# Minibinder design review: HPr family phosphocarrier protein

The target is an HPr family phosphocarrier protein: MISKKVTIKNPTGLHLRPAGLFCKMALEYESKITFRYRESEGNAKSVLSVLGACIKSGDTIEIVCEGKDESKALDAMVELVESGIGE

The starting binder is: QGPYDLSAEDIRMLLELALENGANAFRIFLRMKAEENIDKRLVKETALKVARENDNYRELKRIAEEIVQ

In silico complex, binder last:
């Protein structure tokens, strides 16, 4: 199990389209992928969980990966967020 | 581009992603969209197209027709 904190830099946060792209990336990996935000955690493979967290631009989340491909999953998820999630 | 600049392709992607978590997640997503100021016709048509491509078509069709008018 590995994790990393990342700051959401794209202007709309994890709203609608960025939330979909975040979830889609998570689904490419076999590892369990969760995110922690404030006092809660959610399933990165559930677009409803991502949208429901209401994560905004400038917020910091912790991405947690656990599984056979956890290192590749974490690297991919972090790179996606740091790239601005298509924005 | 604002937060409401959502294409048919984006709506389809979000519906398919919701469906990855089952018919109940599909239902919850549709309720969220039916309450937003977006093109309800586009959402319904897209949901029906997604439903036709799934093994659980009858249930997904019923859900889409019940929630998006």
């Amino acid at each position: 199990m590995i994790s990393k904190k990342v700051t959401i830099k794209n202007p709309t946060g994890l709203h609608l389209r960025p939330a979909g792209l975040f979830c889609k990336m998570a689904l490419e990996y076999e590892s369990k992928i969760t995110f922690r935000y404030r006092e809660s955690e959610g399933n990165a493979k559930s677009v409803l969980s991502v949208l429901g967290a209401c994560i905004k631009s400038g917020d910091t989340i912790e991405i947690v990966c656990e599984g056979k491909d956890e290192s590749k999953a974490l690297d991919a998820m972090v790179e996606l967020v740091e790239s601005g999630i298509g924005e | 581009q604002g937060p409401y600049d959502l294409s048919a392709e984006d709506i389809r992607m979000l519906l398919e992603l919701a469906l990855e978590n089952g018919a109940n997640a599909f239902r919850i997503f549709l309720r969220m969209k039916a309450e937003e100021n977006i093109d309800k016709r586009l959402v319904k048509e897209t949901a029906l197209k997604v439903a036709r491509e799934n093994d659980n078509y009858r249930e997904l069709k019923r859900i889409a027709e019940e929630i998006v008018q």

All structures and binding effects described here are computed predictions, and none is measured.

1. Mutating Met13 to Phe and Leu14 to Met, both in the binder's first helix, is predicted to diminish binding. Neither this candidate nor the start can be placed reliably on the target, so there are no contacts to explain the difference. The start remains the working design.

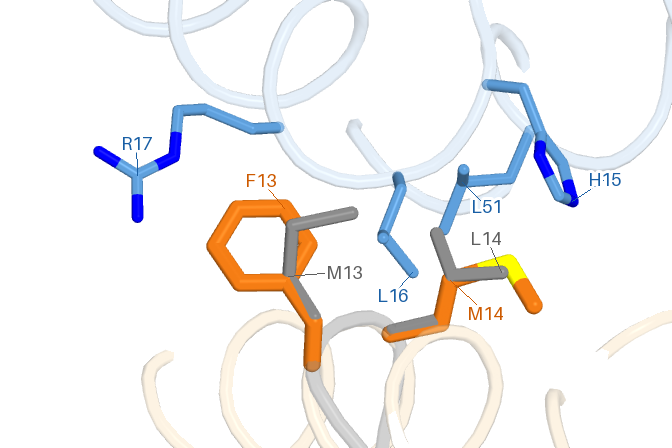
Met13 to Phe and Leu14 to Met are shown near target His15, Leu16, Arg17 and Leu51, with the old binder laid onto the new pose, old side chains gray, new ones orange and target residues blue. Only one of the repeated predictions is pictured each time, with dashes for its possible hydrogen bonds; the text goes by what most predictions agree on, which may be fewer bonds.

2. Asn21 to Glu, in the binder's first helix, is predicted to boost binding. The binder now takes a defined position, with Glu21 resting against target Ser46 and hydrogen bonding to both that serine and the backbone of target Val47. A carboxylate readily accepts hydrogen bonds from hydroxyls and backbone amides, which probably anchors the helix here. Glu21 enters the working design.

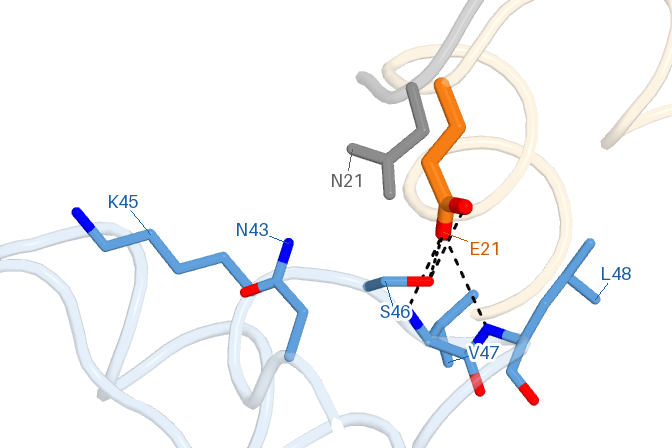
Asn21 to Glu is shown with target Asn43, Lys45, Ser46, Val47 and Leu48.

3. Changing Gly2 to Ile, in the binder's opening loop, leaves predicted binding about the same. Neither residue makes lasting contact with the target, so the added hydrophobic side chain appears to have no partner there. Gly2 stays.

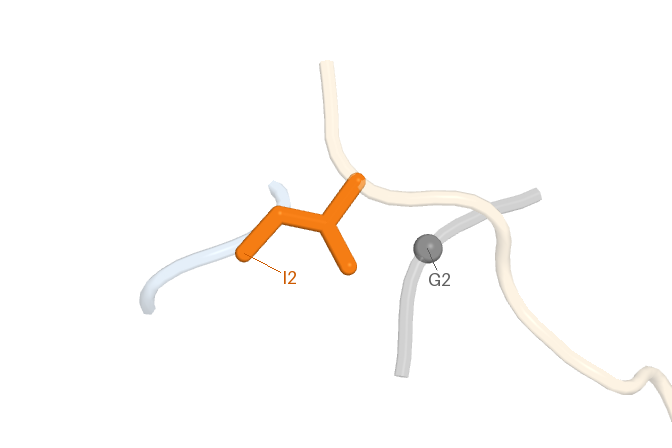
Gly2 to Ile is shown with the old binder laid onto the new pose and no target residue near enough to draw.

4. With Leu17 to Tyr in its first helix, the binder is predicted to bind much more weakly. Leu17 lies against target Gly20, Cys23, Lys24 and Val47, whereas the tyrosine candidate has no dependable placement. Lacking a side chain, target Gly20 plausibly leaves a shallow hollow that fits leucine better than a long, rigid ring. Leu17 is retained.

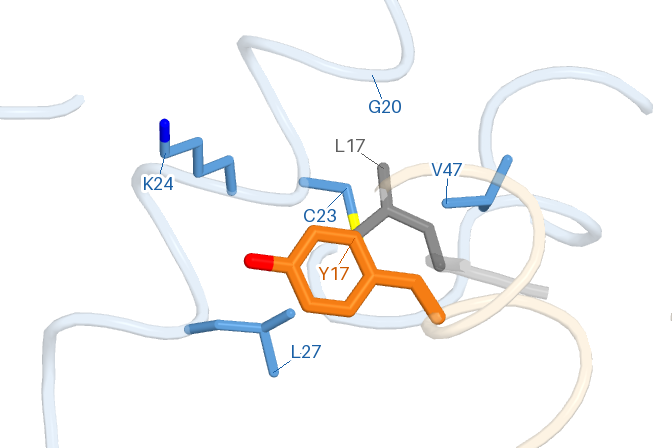
Leu17 to Tyr appears beside target Gly20, Cys23, Lys24, Leu27 and Val47.

5. Together, Leu17 to Met and Glu20 to Leu in the binder's first helix are predicted to diminish binding. Met17 keeps leucine's contacts with target Gly20, Cys23, Lys24 and Val47, and Leu20 only grazes target Leu27, as the glutamate does. The contacts therefore do not explain the loss. Methionine's flexibility may carry a cost, but neither mutation can be singled out, and neither is kept.

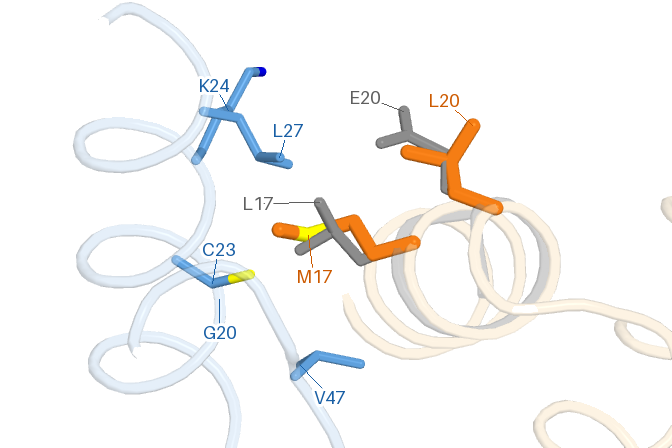
Leu17 to Met and Glu20 to Leu are drawn with target Gly20, Cys23, Lys24, Leu27 and Val47.

6. The candidate carrying Leu17 to Phe is predicted to bind far more weakly. Leucine's fit against target Gly20, Cys23, Lys24 and Val47 gives way to an uncertain placement of the whole binder. Phenylalanine lacks tyrosine's hydroxyl, so the ring's bulk and shape are the likelier shared problem. The working design keeps Leu17.

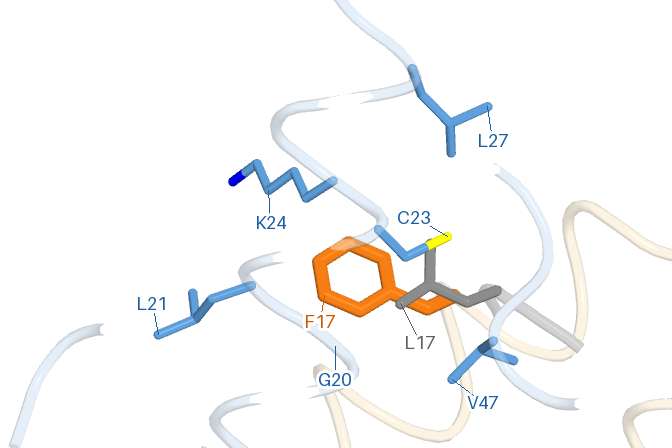
Leu17 to Phe is shown among target Gly20, Leu21, Cys23, Lys24, Leu27 and Val47.

7. Mutating Glu20 to Arg in the binder's first helix is predicted to boost binding. Where glutamate hardly reaches target Leu27, arginine lies against it. Its longer hydrocarbon stem can plausibly cover the leucine while its charged tip stays in water. Reach may matter more than hydrophobicity, since leucine at this position makes only glancing contact in candidate 5. Arg20 joins Glu21 in the working design.

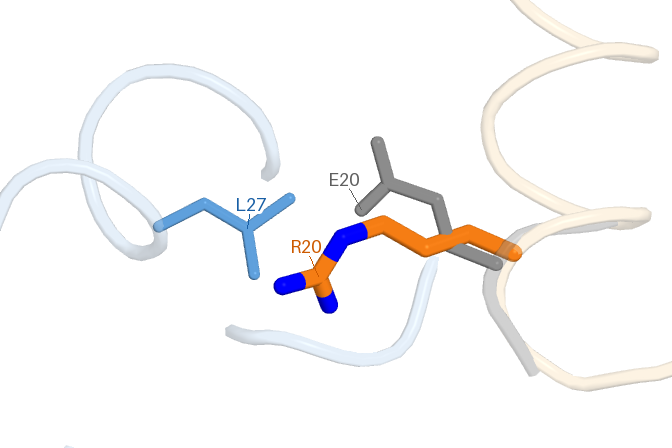
Glu20 to Arg appears beside target Leu27.

8. With Phe29 to Val and Lys33 to Ile in its second helix, the binder is predicted to bind much more tightly. Val29 keeps phenylalanine's contact with target Leu51. Lys33 skims target His15 and Leu16, and Ile33 skims only the latter. The gains come elsewhere: binder Met32 settles against target His15 and Leu16, and binder Glu21 adds a hydrogen bond to the backbone of target Leu48. Trimming bulk may let the binder seat more closely, though neither mutation can take the credit alone. Both are carried forward.

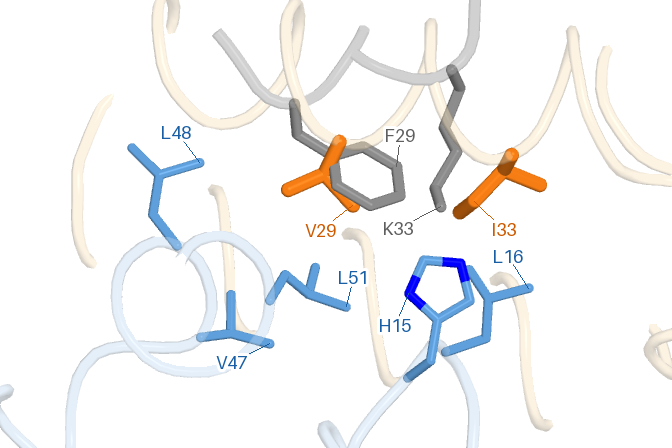
Phe29 to Val and Lys33 to Ile are shown with target His15, Leu16, Val47, Leu48 and Leu51.

9. Met32 to Val, in the binder's second helix, is predicted to leave binding essentially unchanged. Methionine spans target His15, Leu16 and Leu51, while the shorter valine only brushes the first two. The lost packing has no evident cost, which suggests that these contacts alone do not account for the gain in candidate 8. Met32 stays.

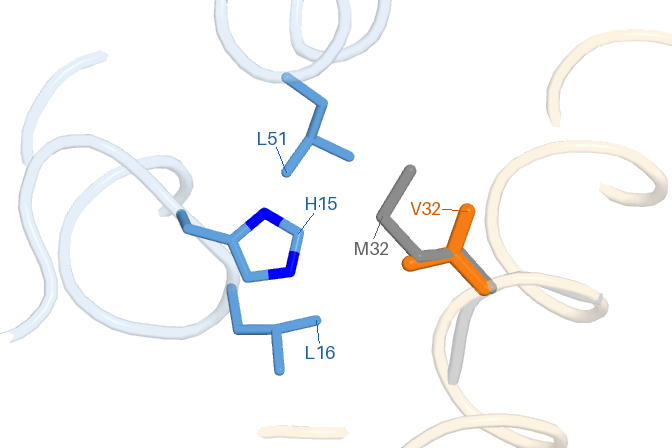
Met32 to Val is drawn with target His15, Leu16 and Leu51.

10. Changing Val29 to Ala in the binder's second helix makes little difference to predicted binding. Valine rests on target Leu51, while alanine gives that up and lightly touches target Leu48. This contact with Leu51 thus seems dispensable, and either small side chain serves. The working design retains Val29.

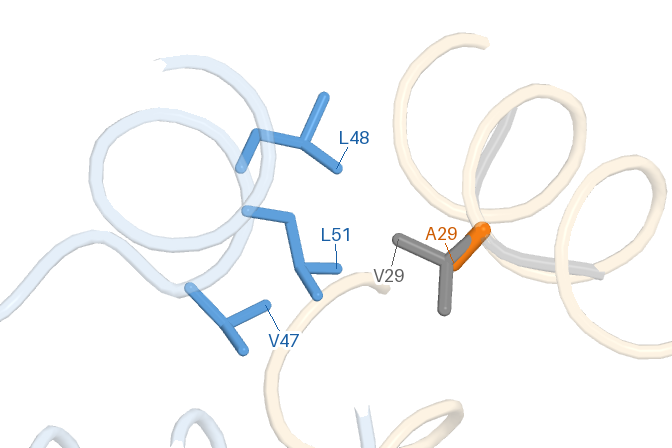
Val29 to Ala appears near target Val47, Leu48 and Leu51.

11. Pairing Ala18 to Glu with Arg20 to Trp in the binder's first helix is predicted to diminish binding. Ala18 scarcely meets target Val47, but Glu18 lies against target Ser46, Val47 and Leu48, hydrogen bonding to the serine and to the backbone of the other two. Binder Val29 also gains contact with target Leu48. However, binder Glu21 loses its hold on Ser46 and Val47, and Trp20 does not maintain arginine's contact with target Leu27. The glutamates seem to compete for one site, although either mutation could cause the decline. Both are dropped.

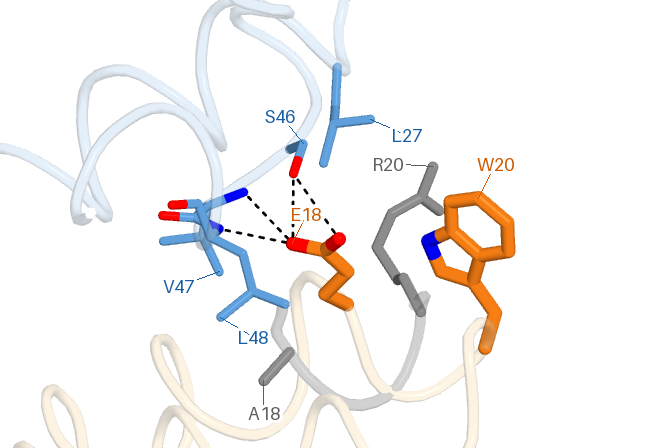
Ala18 to Glu and Arg20 to Trp are shown with target Leu27, Ser46, Val47 and Leu48.

12. A binder with Leu6 to Ile in its opening loop and Leu17 to Ala in its first helix is predicted to bind more weakly. Ile6 preserves contact with target Leu16, but Ala17 reaches only target Val47, abandoning Gly20, Cys23 and Lys24. Binder Tyr4 and Met32 come away from target Leu16, and Met32 also from His15, while binder Glu36 gains contact with Leu16. An underfilled hollow is a plausible cause, though the two mutations are not separated. Neither is kept.

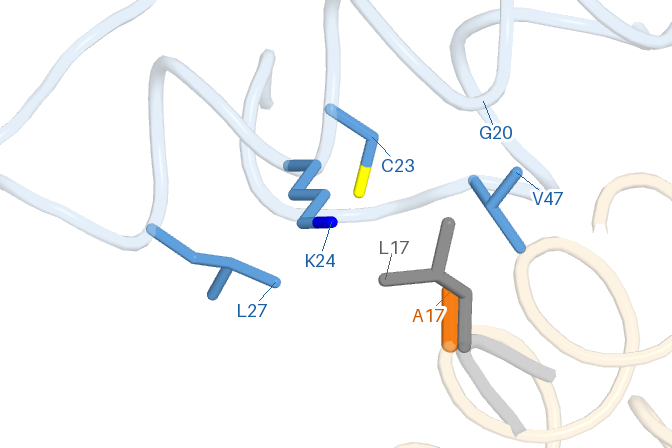
Leu17 to Ala is drawn with target Gly20, Cys23, Lys24, Leu27 and Val47.

13. Combining Leu17 to Tyr with Glu36 to Gln, in the binder's first and second helices, is predicted to diminish binding. Tyr17 meets target Cys23, Lys24, Leu27 and Val47 but misses Gly20, consistent with a ring that cannot sit where leucine does. Gln36 trades glutamate's hydrogen bond to target His15 for packing against target Leu16. Binder Tyr4, Met13 and Met32 lose contact with target Leu16, Lys24 and His15, respectively. Candidate 4 makes tyrosine the stronger suspect, leaving glutamine's share unknown. The working design is unchanged.

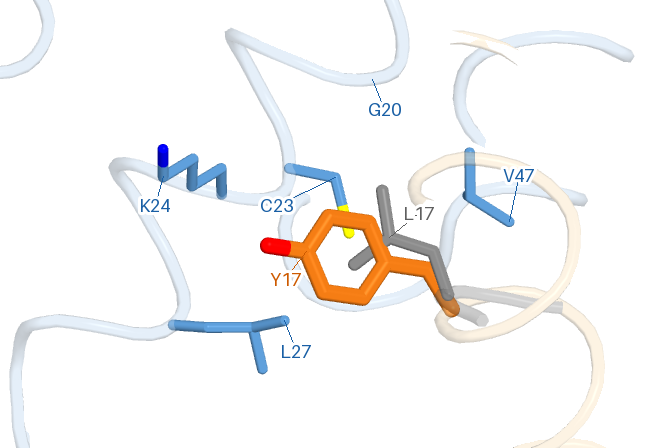
Leu17 to Tyr is shown with target Gly20, Cys23, Lys24, Leu27 and Val47.

14. The candidate with Leu17 to His and Met32 to Tyr is predicted to bind much more weakly. His17 keeps contact with target Cys23, Lys24 and Val47 but loses Gly20. Tyr32 holds target Leu51 without reaching His15 or Leu16, while binder Glu36 gains packing against His15. Since candidate 9 tolerates reduced packing at binder position 32, the polar ring at 17 or the bulk of Tyr32 is a likelier cause. Neither mutation is adopted.

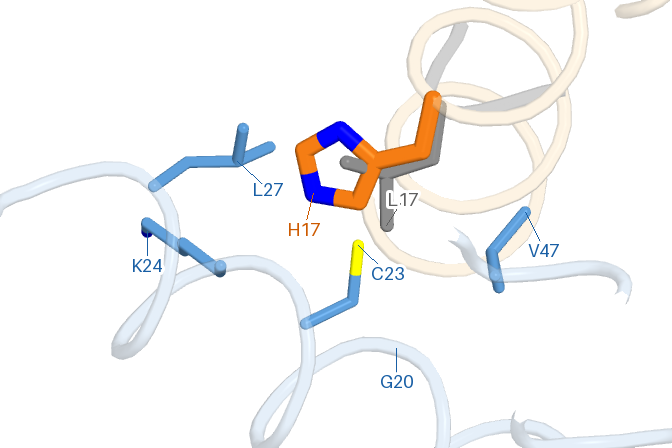
Leu17 to His appears beside target Gly20, Cys23, Lys24, Leu27 and Val47.

15. Ala18 to Trp, in the binder's first helix, is predicted to diminish binding sharply. Alanine just grazes target Val47, whereas tryptophan covers Val47, Leu48 and Leu51. Meanwhile binder Leu6 loses target Leu16 and binder Val29 loses target Leu51, though binder Glu36 picks up Leu16. The large indole may act as a wedge, making its own contacts at the expense of the wider fit. Ala18 stays.

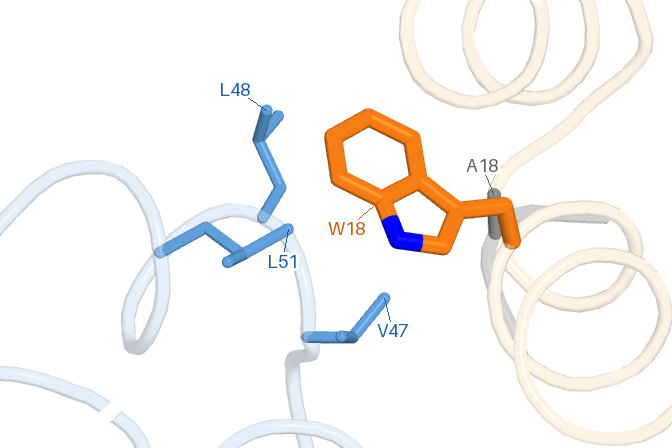
Ala18 to Trp is drawn with target Val47, Leu48 and Leu51.

16. With Ile28 to Val in its second helix, the binder is predicted to bind about as tightly as before. Both branched side chains rest against target Leu48, so isoleucine's extra carbon appears to add little. Ile28 is retained.

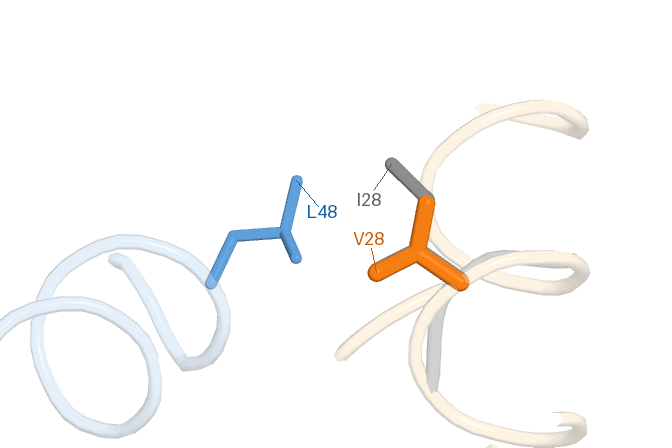
Ile28 to Val is shown beside target Leu48.

The best design overall is candidate 8, which carries Glu20 to Arg, Asn21 to Glu, Phe29 to Val and Lys33 to Ile. It has a confidently modelled interface and is predicted to bind far more tightly than the start.

Its sequence is: QGPYDLSAEDIRMLLELALREGANAFRIVLRMIAEENIDKRLVKETALKVARENDNYRELKRIAEEIVQ

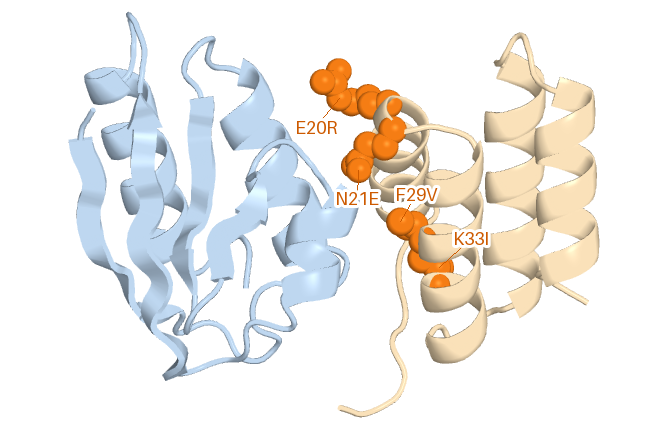
The whole final complex is shown with the target pale blue, the binder pale orange and the side chains that differ from the start as orange spheres.

Against this target, the predictions favor a polar anchor beside closely fitted hydrophobic packing. Binder Glu21 supplies the anchor, hydrogen bonding to target Ser46 and the backbone of Val47 and Leu48. Leucine is the preferred side chain at binder position 17, against target Gly20, Cys23, Lys24 and Val47, and a long arginine at position 20 reaches target Leu27.

On the binder's second helix, the predictions favor Val29 and Ile33 as a pair, with modest aliphatic side chains facing target Leu48 and Leu51. Valine at 28 or 32 and alanine at 29 are each tolerated. Binder Tyr4, Leu6, Leu14 and Met32 surround target Leu16, and binder Met13 lies along the target helix from Arg17 to Lys24. Binder Asp10 forms a salt bridge with target Arg17, and binder Glu36 hydrogen bonds to target His15, though neither interaction is tested alone.

The predictions argue against rings at binder position 17 and great bulk at 18. Less firmly, because they come in paired mutations, alanine or methionine at 17, tryptophan at 20 and a competing glutamate at 18 are also disfavored.